# Mutational analysis of a minibinder against lysozyme

Target, lysozyme: MANFDKSFERMFTNEGGFQNDPNDRGNWTSGVVGEGELKGTKMGISAMSYPNLDIANLTKGQVKTIYRTDWWDKHDIGSFPDVITYQLFDAAINHGFRRSVKMLQNAAGCKADGYVGPLTRIAVNDMDENDLLLNFLAERLVFMTHVPTWNLYGKGWAMRIAHNLKYGALDNDS

Starting binder: MKIKYTSDPKEFEKILSEYFGPIKSIAKYLLENGLSPKNAEVFDKLLDLAEDYYYMGGSLNFEEYLEAYLNR

Structure prediction before any mutation:
Amino acid sequence: MANFDKSFERMFTNEGGFQNDPNDRGNWTSGVVGEGELKGTKMGISAMSYPNLDIANLTKGQVKTIYRTDWWDKHDIGSFPDVITYQLFDAAINHGFRRSVKMLQNAAGCKADGYVGPLTRIAVNDMDENDLLLNFLAERLVFMTHVPTWNLYGKGWAMRIAHNLKYGALDNDS
Amino acid sequence: MKIKYTSDPKEFEKILSEYFGPIKSIAKYLLENGLSPKNAEVFDKLLDLAEDYYYMGGSLNFEEYLEAYLNR
């Protein structure tokens, strides 16, 4: 419970307010530019992912409920070590949960199959928390540099990693 | 839940539609470019390709993205 509220506020700071750039396919209900309705994205909640929501009028409370239900609880994110829960949450929202688990598995030095099983939990729980944190953010950054749209979004993505490094410095201070 | 492997083109399309339904034709473009799920390892990589596209953002349609991926 407490970790979700902290993680949500951090993620919320990284996500922008409402935007409806017609060249962003996530702003279209179809996920294809020019098809369906241009409903935009608000607080990280996109028309592509939630085509039936009134995106422009989402409240912070409605957004918080969506993230708790569809991401945090669905993927049992709160059950991971405190040093990594925010980072995994933010990655899942940005890259999807399967990719984020592969990043976590690579960071922890176990098989990167995208599935959270007992071996993954052992590896994650046994790794030095500073190493886990730094390795995970490194995995995210390396992945981002290979995405075909890096030349469009790479500066913003790098800034997100920089903010997350600062959050990591706070999280490993226990 | 772990997504179970299939080499059946109809089941592959059904799985991608279930997870990436708003972006129709991902399975169609993959199969048309010879990227069929011949084994579990390839199946997993094709799921990665589709999921990574889903979350990438930007203006590329899937065909443009796939062409960029195949030419790297």

Every verdict on binding derives from a computed score of a modelled interface, so neither structures nor outcomes are measured.

## Round 1

The starting binder, the first template, receives isoleucine in place of Leu47, tyrosine in place of Asp52 and leucine in place of Gly58, and underperforms badly in silico. In helix 3, Ile47 still rests against target Arg98, while Tyr52 keeps target Phe143 but loses the salt bridge to target Arg99. Loop residue Leu58 packs against target Tyr153 and Trp157, giving up a hydrogen bond to the former. The lost charge pair may matter, but no mutation is isolated.

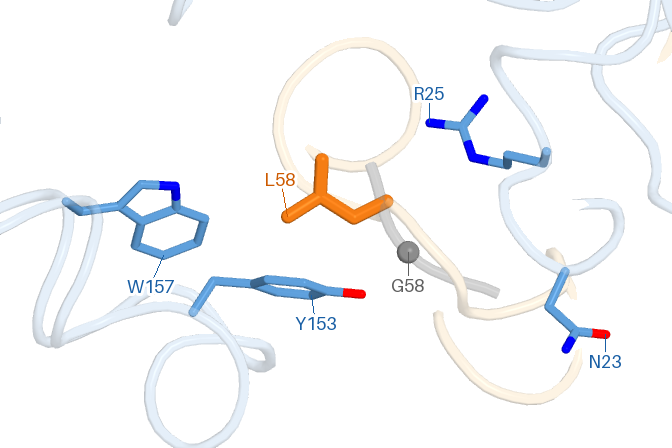
Leucine (orange) in place of Gly58 (gray), with target Asn23, Arg25, Tyr153 and Trp157 (blue). In every panel, a dashed line is a polar contact in that particular model; the text goes by what most predictions agree on, which may be fewer bonds.

## Round 2

Asparagine in place of Asp48, in helix 3, is predicted to weaken binding. The aspartate forms salt bridges with target Arg98, Arg99 and Lys102, whereas the amide only hydrogen-bonds to Arg98 and Lys102. Because the side chains are similar in size, this basic patch probably favors the negative charge itself.

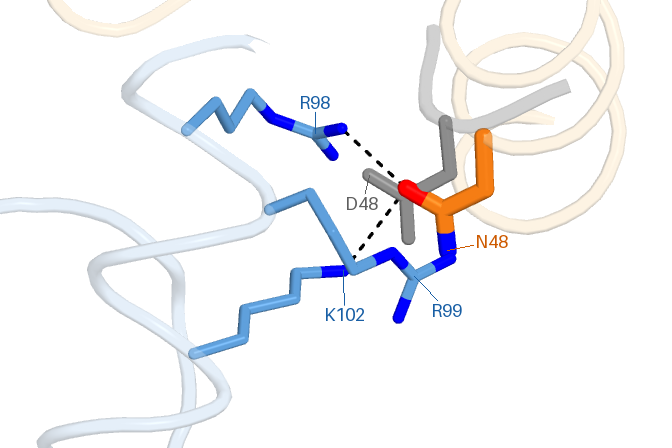
Asparagine in place of Asp48, with target Arg98, Arg99 and Lys102.

## Round 3

Arginine in place of Tyr65, in helix 4, is predicted to be strongly deleterious. The tyrosine lies against target Pro148; the arginine finds no stable partner, and the binder shifts. Aromatic rings stack well on proline, an interaction that a flexible, charged side chain probably cannot replace.

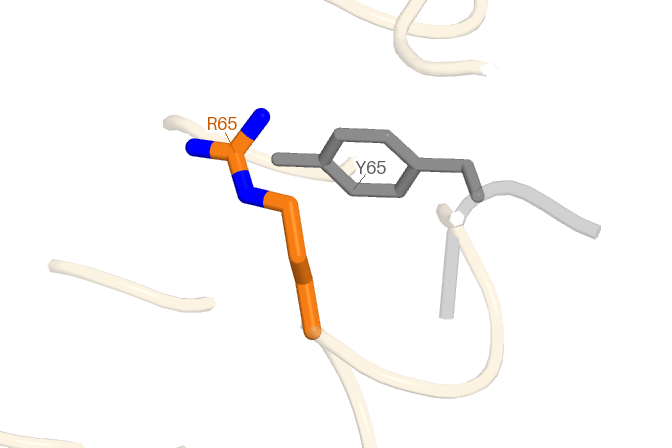
Arginine in place of Tyr65, with the earlier binder superposed on the new pose.

## Round 4

With aspartate in place of Pro22, glutamate in place of Val42 and serine in place of Gly58, the binder underperforms in silico. Loop position 22 loses its nonpolar contact with target Met48, while position 42, in helix 3, has no lasting partner in either form. Ser58, like the glycine, hydrogen-bonds to target Arg25 and Tyr153. Reduced packing is a plausible cause, although the three effects cannot be separated.

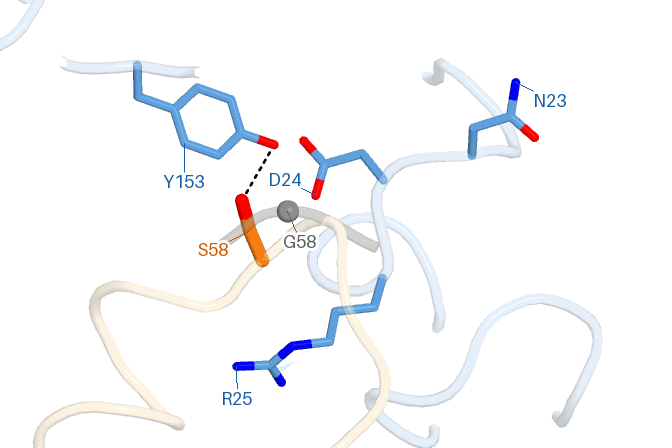
Serine in place of Gly58, with target Asn23, Asp24, Arg25 and Tyr153.

## Round 5

Proline in place of Gly21 is predicted to improve binding, and this variant becomes the template. Neither loop residue has a persistent target contact, so the effect is presumably indirect, perhaps through a stiffer backbone. Elsewhere, binder Ile3 and Tyr54 gain backbone hydrogen bonds to target Tyr115 and Arg25, respectively, and binder Met56 moves its packing from target Thr149 to His95.

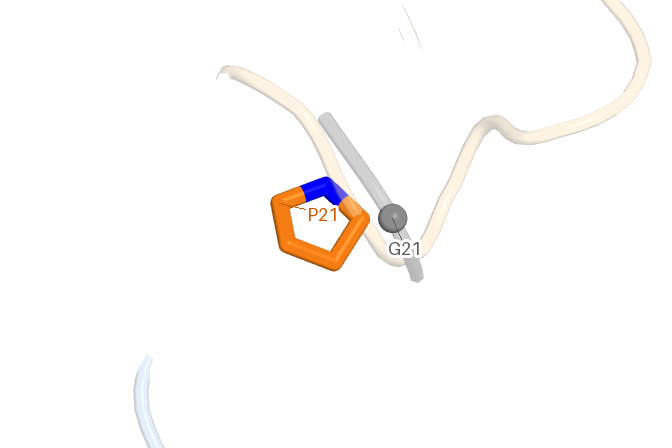
Proline in place of Gly21.

## Round 6

Arginine in place of Lys2, serine in place of Glu51 and glutamate in place of Tyr54 are together predicted to impair binding severely. No reliable pose emerges, so the new contacts are unknown. In the template, Lys2 lies against target Tyr115, Glu51 engages target Gly96, Arg98 and Arg99, and Tyr54 packs against target Met48 and hydrogen-bonds to target Ser49. Disturbing any of these could contribute.

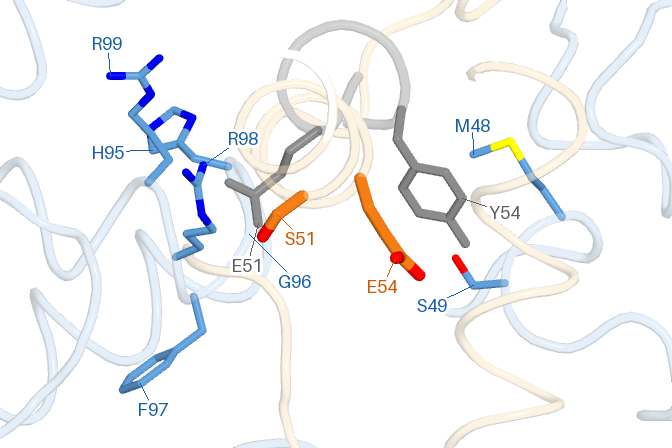
Serine in place of Glu51 and glutamate in place of Tyr54, superposed on the template pose, with target Met48, Ser49 and His95 through Arg99.

## Round 7

A binder with asparagine in place of Ile23 is inferior by the score. This loop position is peripheral: isoleucine grazes target Ser30, and asparagine grazes target Arg25. Farther away, binder Met56 loses its packing with target His95 and Phe143 and settles against target Thr149. The direct contacts do not explain the decline.

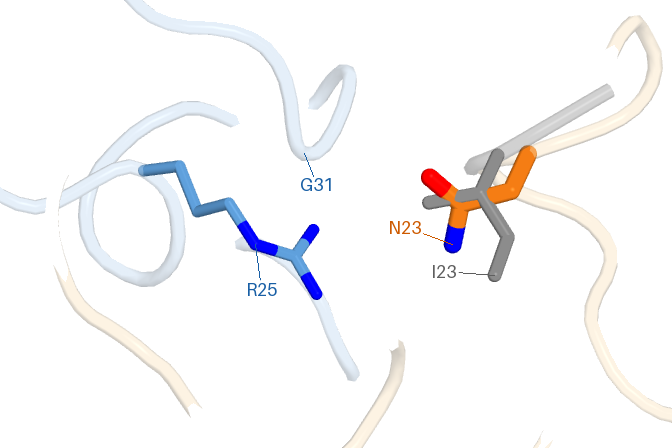
Asparagine in place of Ile23, with target Arg25 and Gly31.

## Round 8

Combining aspartate in place of Tyr55, phenylalanine in place of Met56 and glutamine in place of Arg72 is predicted to weaken binding greatly. Tyr55, in helix 3, spans target Trp71, Asn94, His95 and Gly96, whereas aspartate reaches only His95 and Gly96. Phe56 preserves most of the methionine's contacts, and terminal Gln72 engages target His146 and Pro148. The missing aromatic surface at position 55 may be costly, but that mutation is not tested alone.

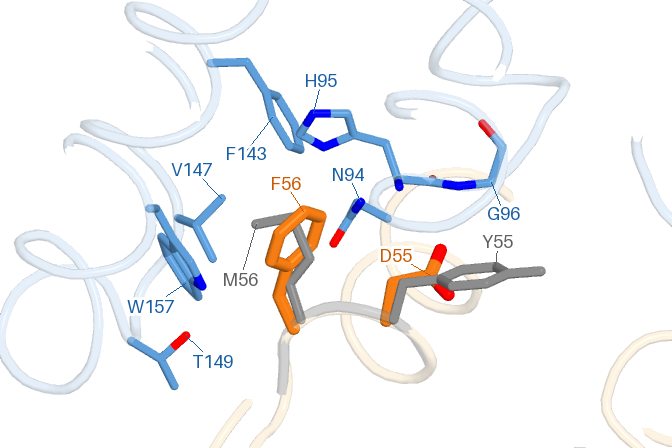
Aspartate in place of Tyr55 and phenylalanine in place of Met56, with target Asn94, His95, Gly96, Phe143, Val147, Thr149 and Trp157.

## Round 9

Histidine in place of Ser25, in helix 2, is predicted to be neutral and is not retained. The serine has no regular partner and the histidine only brushes target Val32, consistent with a tolerant position at the rim.

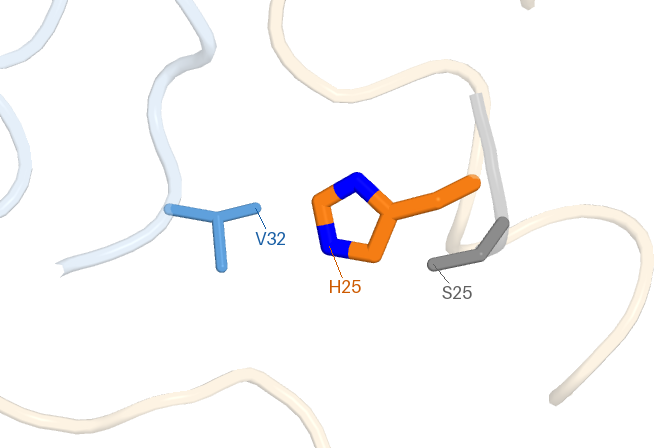
Histidine in place of Ser25, with target Val32.

## Round 10

With phenylalanine in place of Tyr65, the binder roughly matches the template in silico, and the template stands. Both rings cover target Pro148, while the secondary contact moves from target Thr149 to Val147. Read alongside round 3, this suggests that the ring matters and the hydroxyl is dispensable.

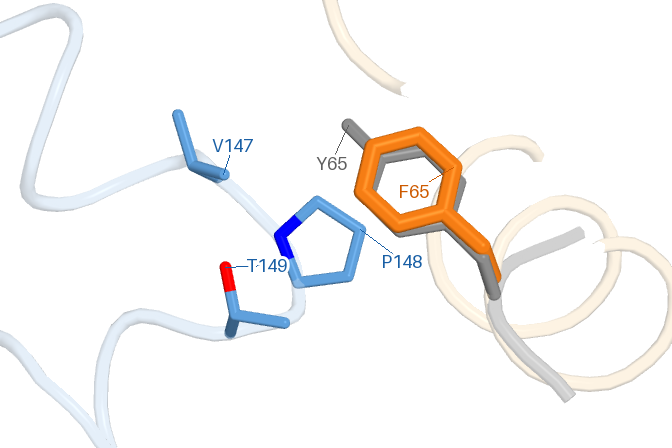
Phenylalanine in place of Tyr65, with target Val147, Pro148 and Thr149.

## Round 11

Valine in place of Ile3, glutamate in place of Asp44 and glutamine in place of Tyr53 give a variant that is far inferior by the score. It cannot be placed on the target with confidence. In the template, the Ile3 backbone hydrogen-bonds to target Tyr115, Asp44 pairs with target Arg98 and Lys102, and Tyr53 packs against and hydrogen-bonds to target Arg25. The longer acid or the missing ring might be responsible, but the cause is unresolved.

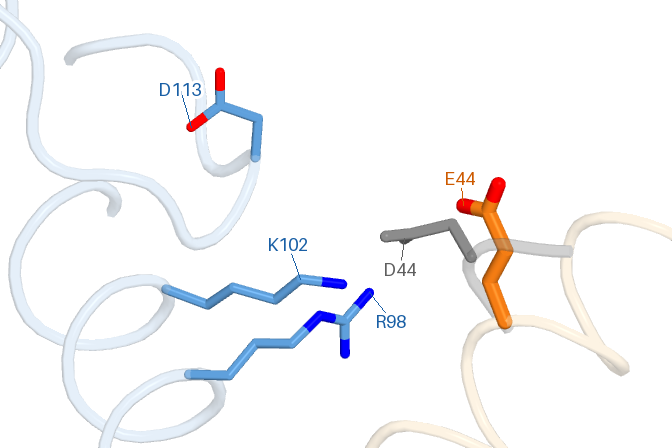
Glutamate in place of Asp44, superposed on the template pose, with target Arg98, Lys102 and Asp113.

## Round 12

Valine in place of Ile3, now with isoleucine in place of Glu51 and serine in place of Asp52, is predicted to be highly deleterious. Val3 keeps the backbone bond to target Tyr115. Ile51 loses the hydrogen bond to the backbone of target Arg99, Ser52 loses both the salt bridge to that arginine and the contact with target Phe143, and the binder moves. Removing two acids probably spoils the match with this basic surface.

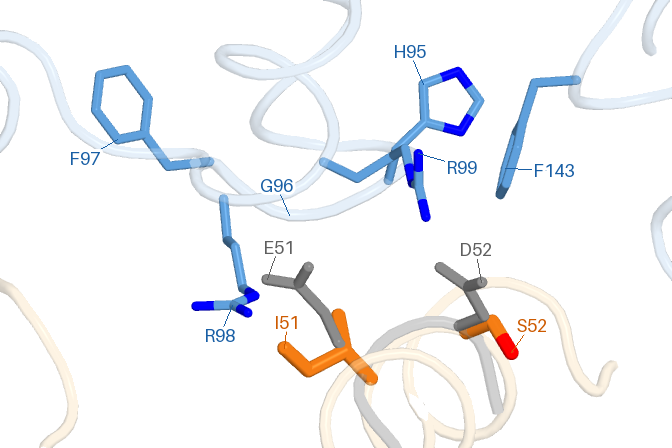
Isoleucine in place of Glu51 and serine in place of Asp52, with target His95 through Arg99 and Phe143.

## Round 13

A variant carrying glycine in place of Lys2, isoleucine in place of Tyr65 and methionine in place of Ala68 underperforms by a wide margin in silico. Gly2 scarcely reaches target Tyr115, and Ile65 only skims target Pro148. Met68 now packs against that proline, but binder Tyr69 leaves it. The result fits a preference for an aromatic residue at position 65 without isolating it.

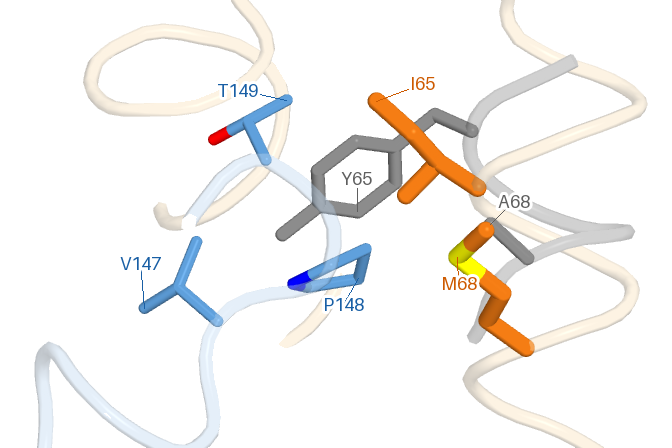
Isoleucine in place of Tyr65 and methionine in place of Ala68, with target Val147, Pro148 and Thr149.

## Round 14

Histidine in place of Ser25, asparagine in place of Ser59 and phenylalanine in place of Tyr65 are jointly predicted to strengthen binding, and all enter the template. Loop position 59 exchanges hydrogen bonds with target Tyr153 for bonds to the backbone of target Asn23 and Arg25, a role well suited to an amide. His25 makes no sustained contact, and Phe65 stays on target Pro148. Those two mutations are neutral singly, so the gain may reflect either Asn59 or the combination.

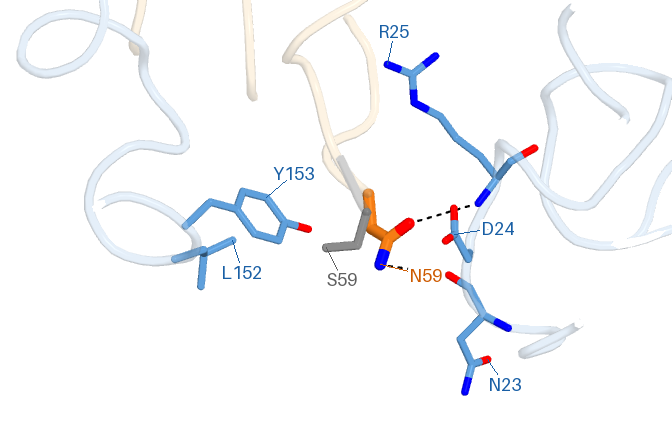
Asparagine in place of Ser59, with target Asn23, Asp24, Arg25, Leu152 and Tyr153.

## Round 15

Glycine in place of Pro22 leaves predicted binding about the same and is not adopted. Packing against target Met48 gives way to glancing contacts with target Arg25, Ser30, Gly31 and Met48. The proline's packing thus appears dispensable, and its loss alone is unlikely to explain round 4.

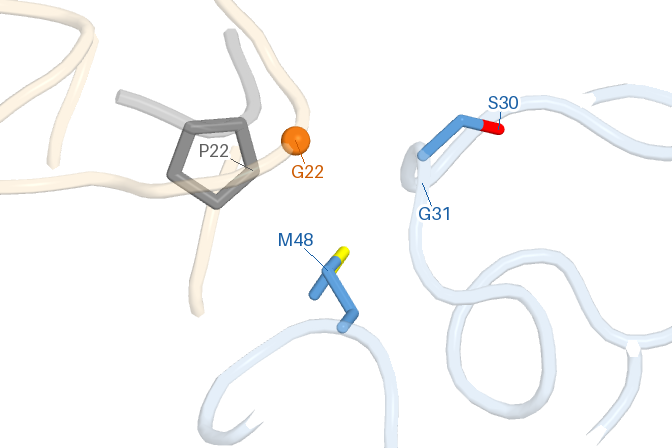
Glycine in place of Pro22, with target Ser30, Gly31 and Met48.

## Final design and target preferences

The best design is the template from round 14: MKIKYTSDPKEFEKILSEYFPPIKHIAKYLLENGLSPKNAEVFDKLLDLAEDYYYMGGNLNFEEFLEAYLNR

It carries Pro21, His25, Asn59 and Phe65, has a confidently modelled interface and far outperforms the starting binder in silico.

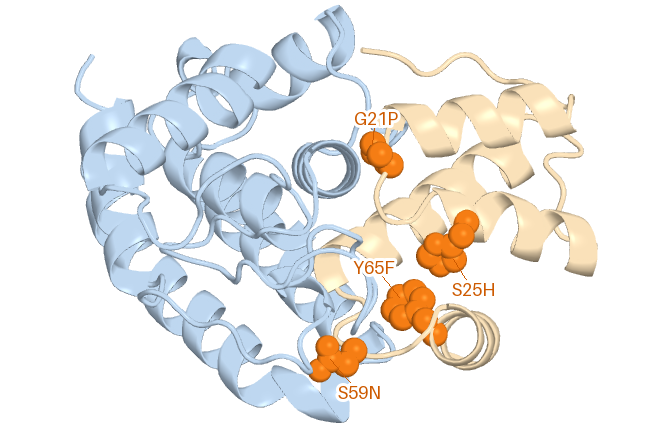
The final complex, with lysozyme pale blue, the binder pale orange and the mutated side chains as orange spheres.

The predictions favor an acidic face on binder helix 3, with Asp44, Asp48, Glu51 and Asp52 opposite target Arg98, Arg99 and Lys102; the evidence is most direct for Asp48. Beside them, the best models keep large side chains: Tyr53 at target Arg25, Tyr54 at target Met48, Tyr55 over target Asn94 to Gly96, and Met56 among target His95, Phe143, Val147 and Trp157. Support for these four comes only from combined mutations.

Target Pro148 is best matched by tyrosine or phenylalanine at binder position 65. In the binder's loops, the predictions favor Pro21, prefer isoleucine to asparagine at position 23, and are compatible with Gly58 and Asn59 beside target Arg25. They argue against neutralizing the acids, replacing the helix 3 tyrosines with smaller polar residues, or removing the ring at position 65.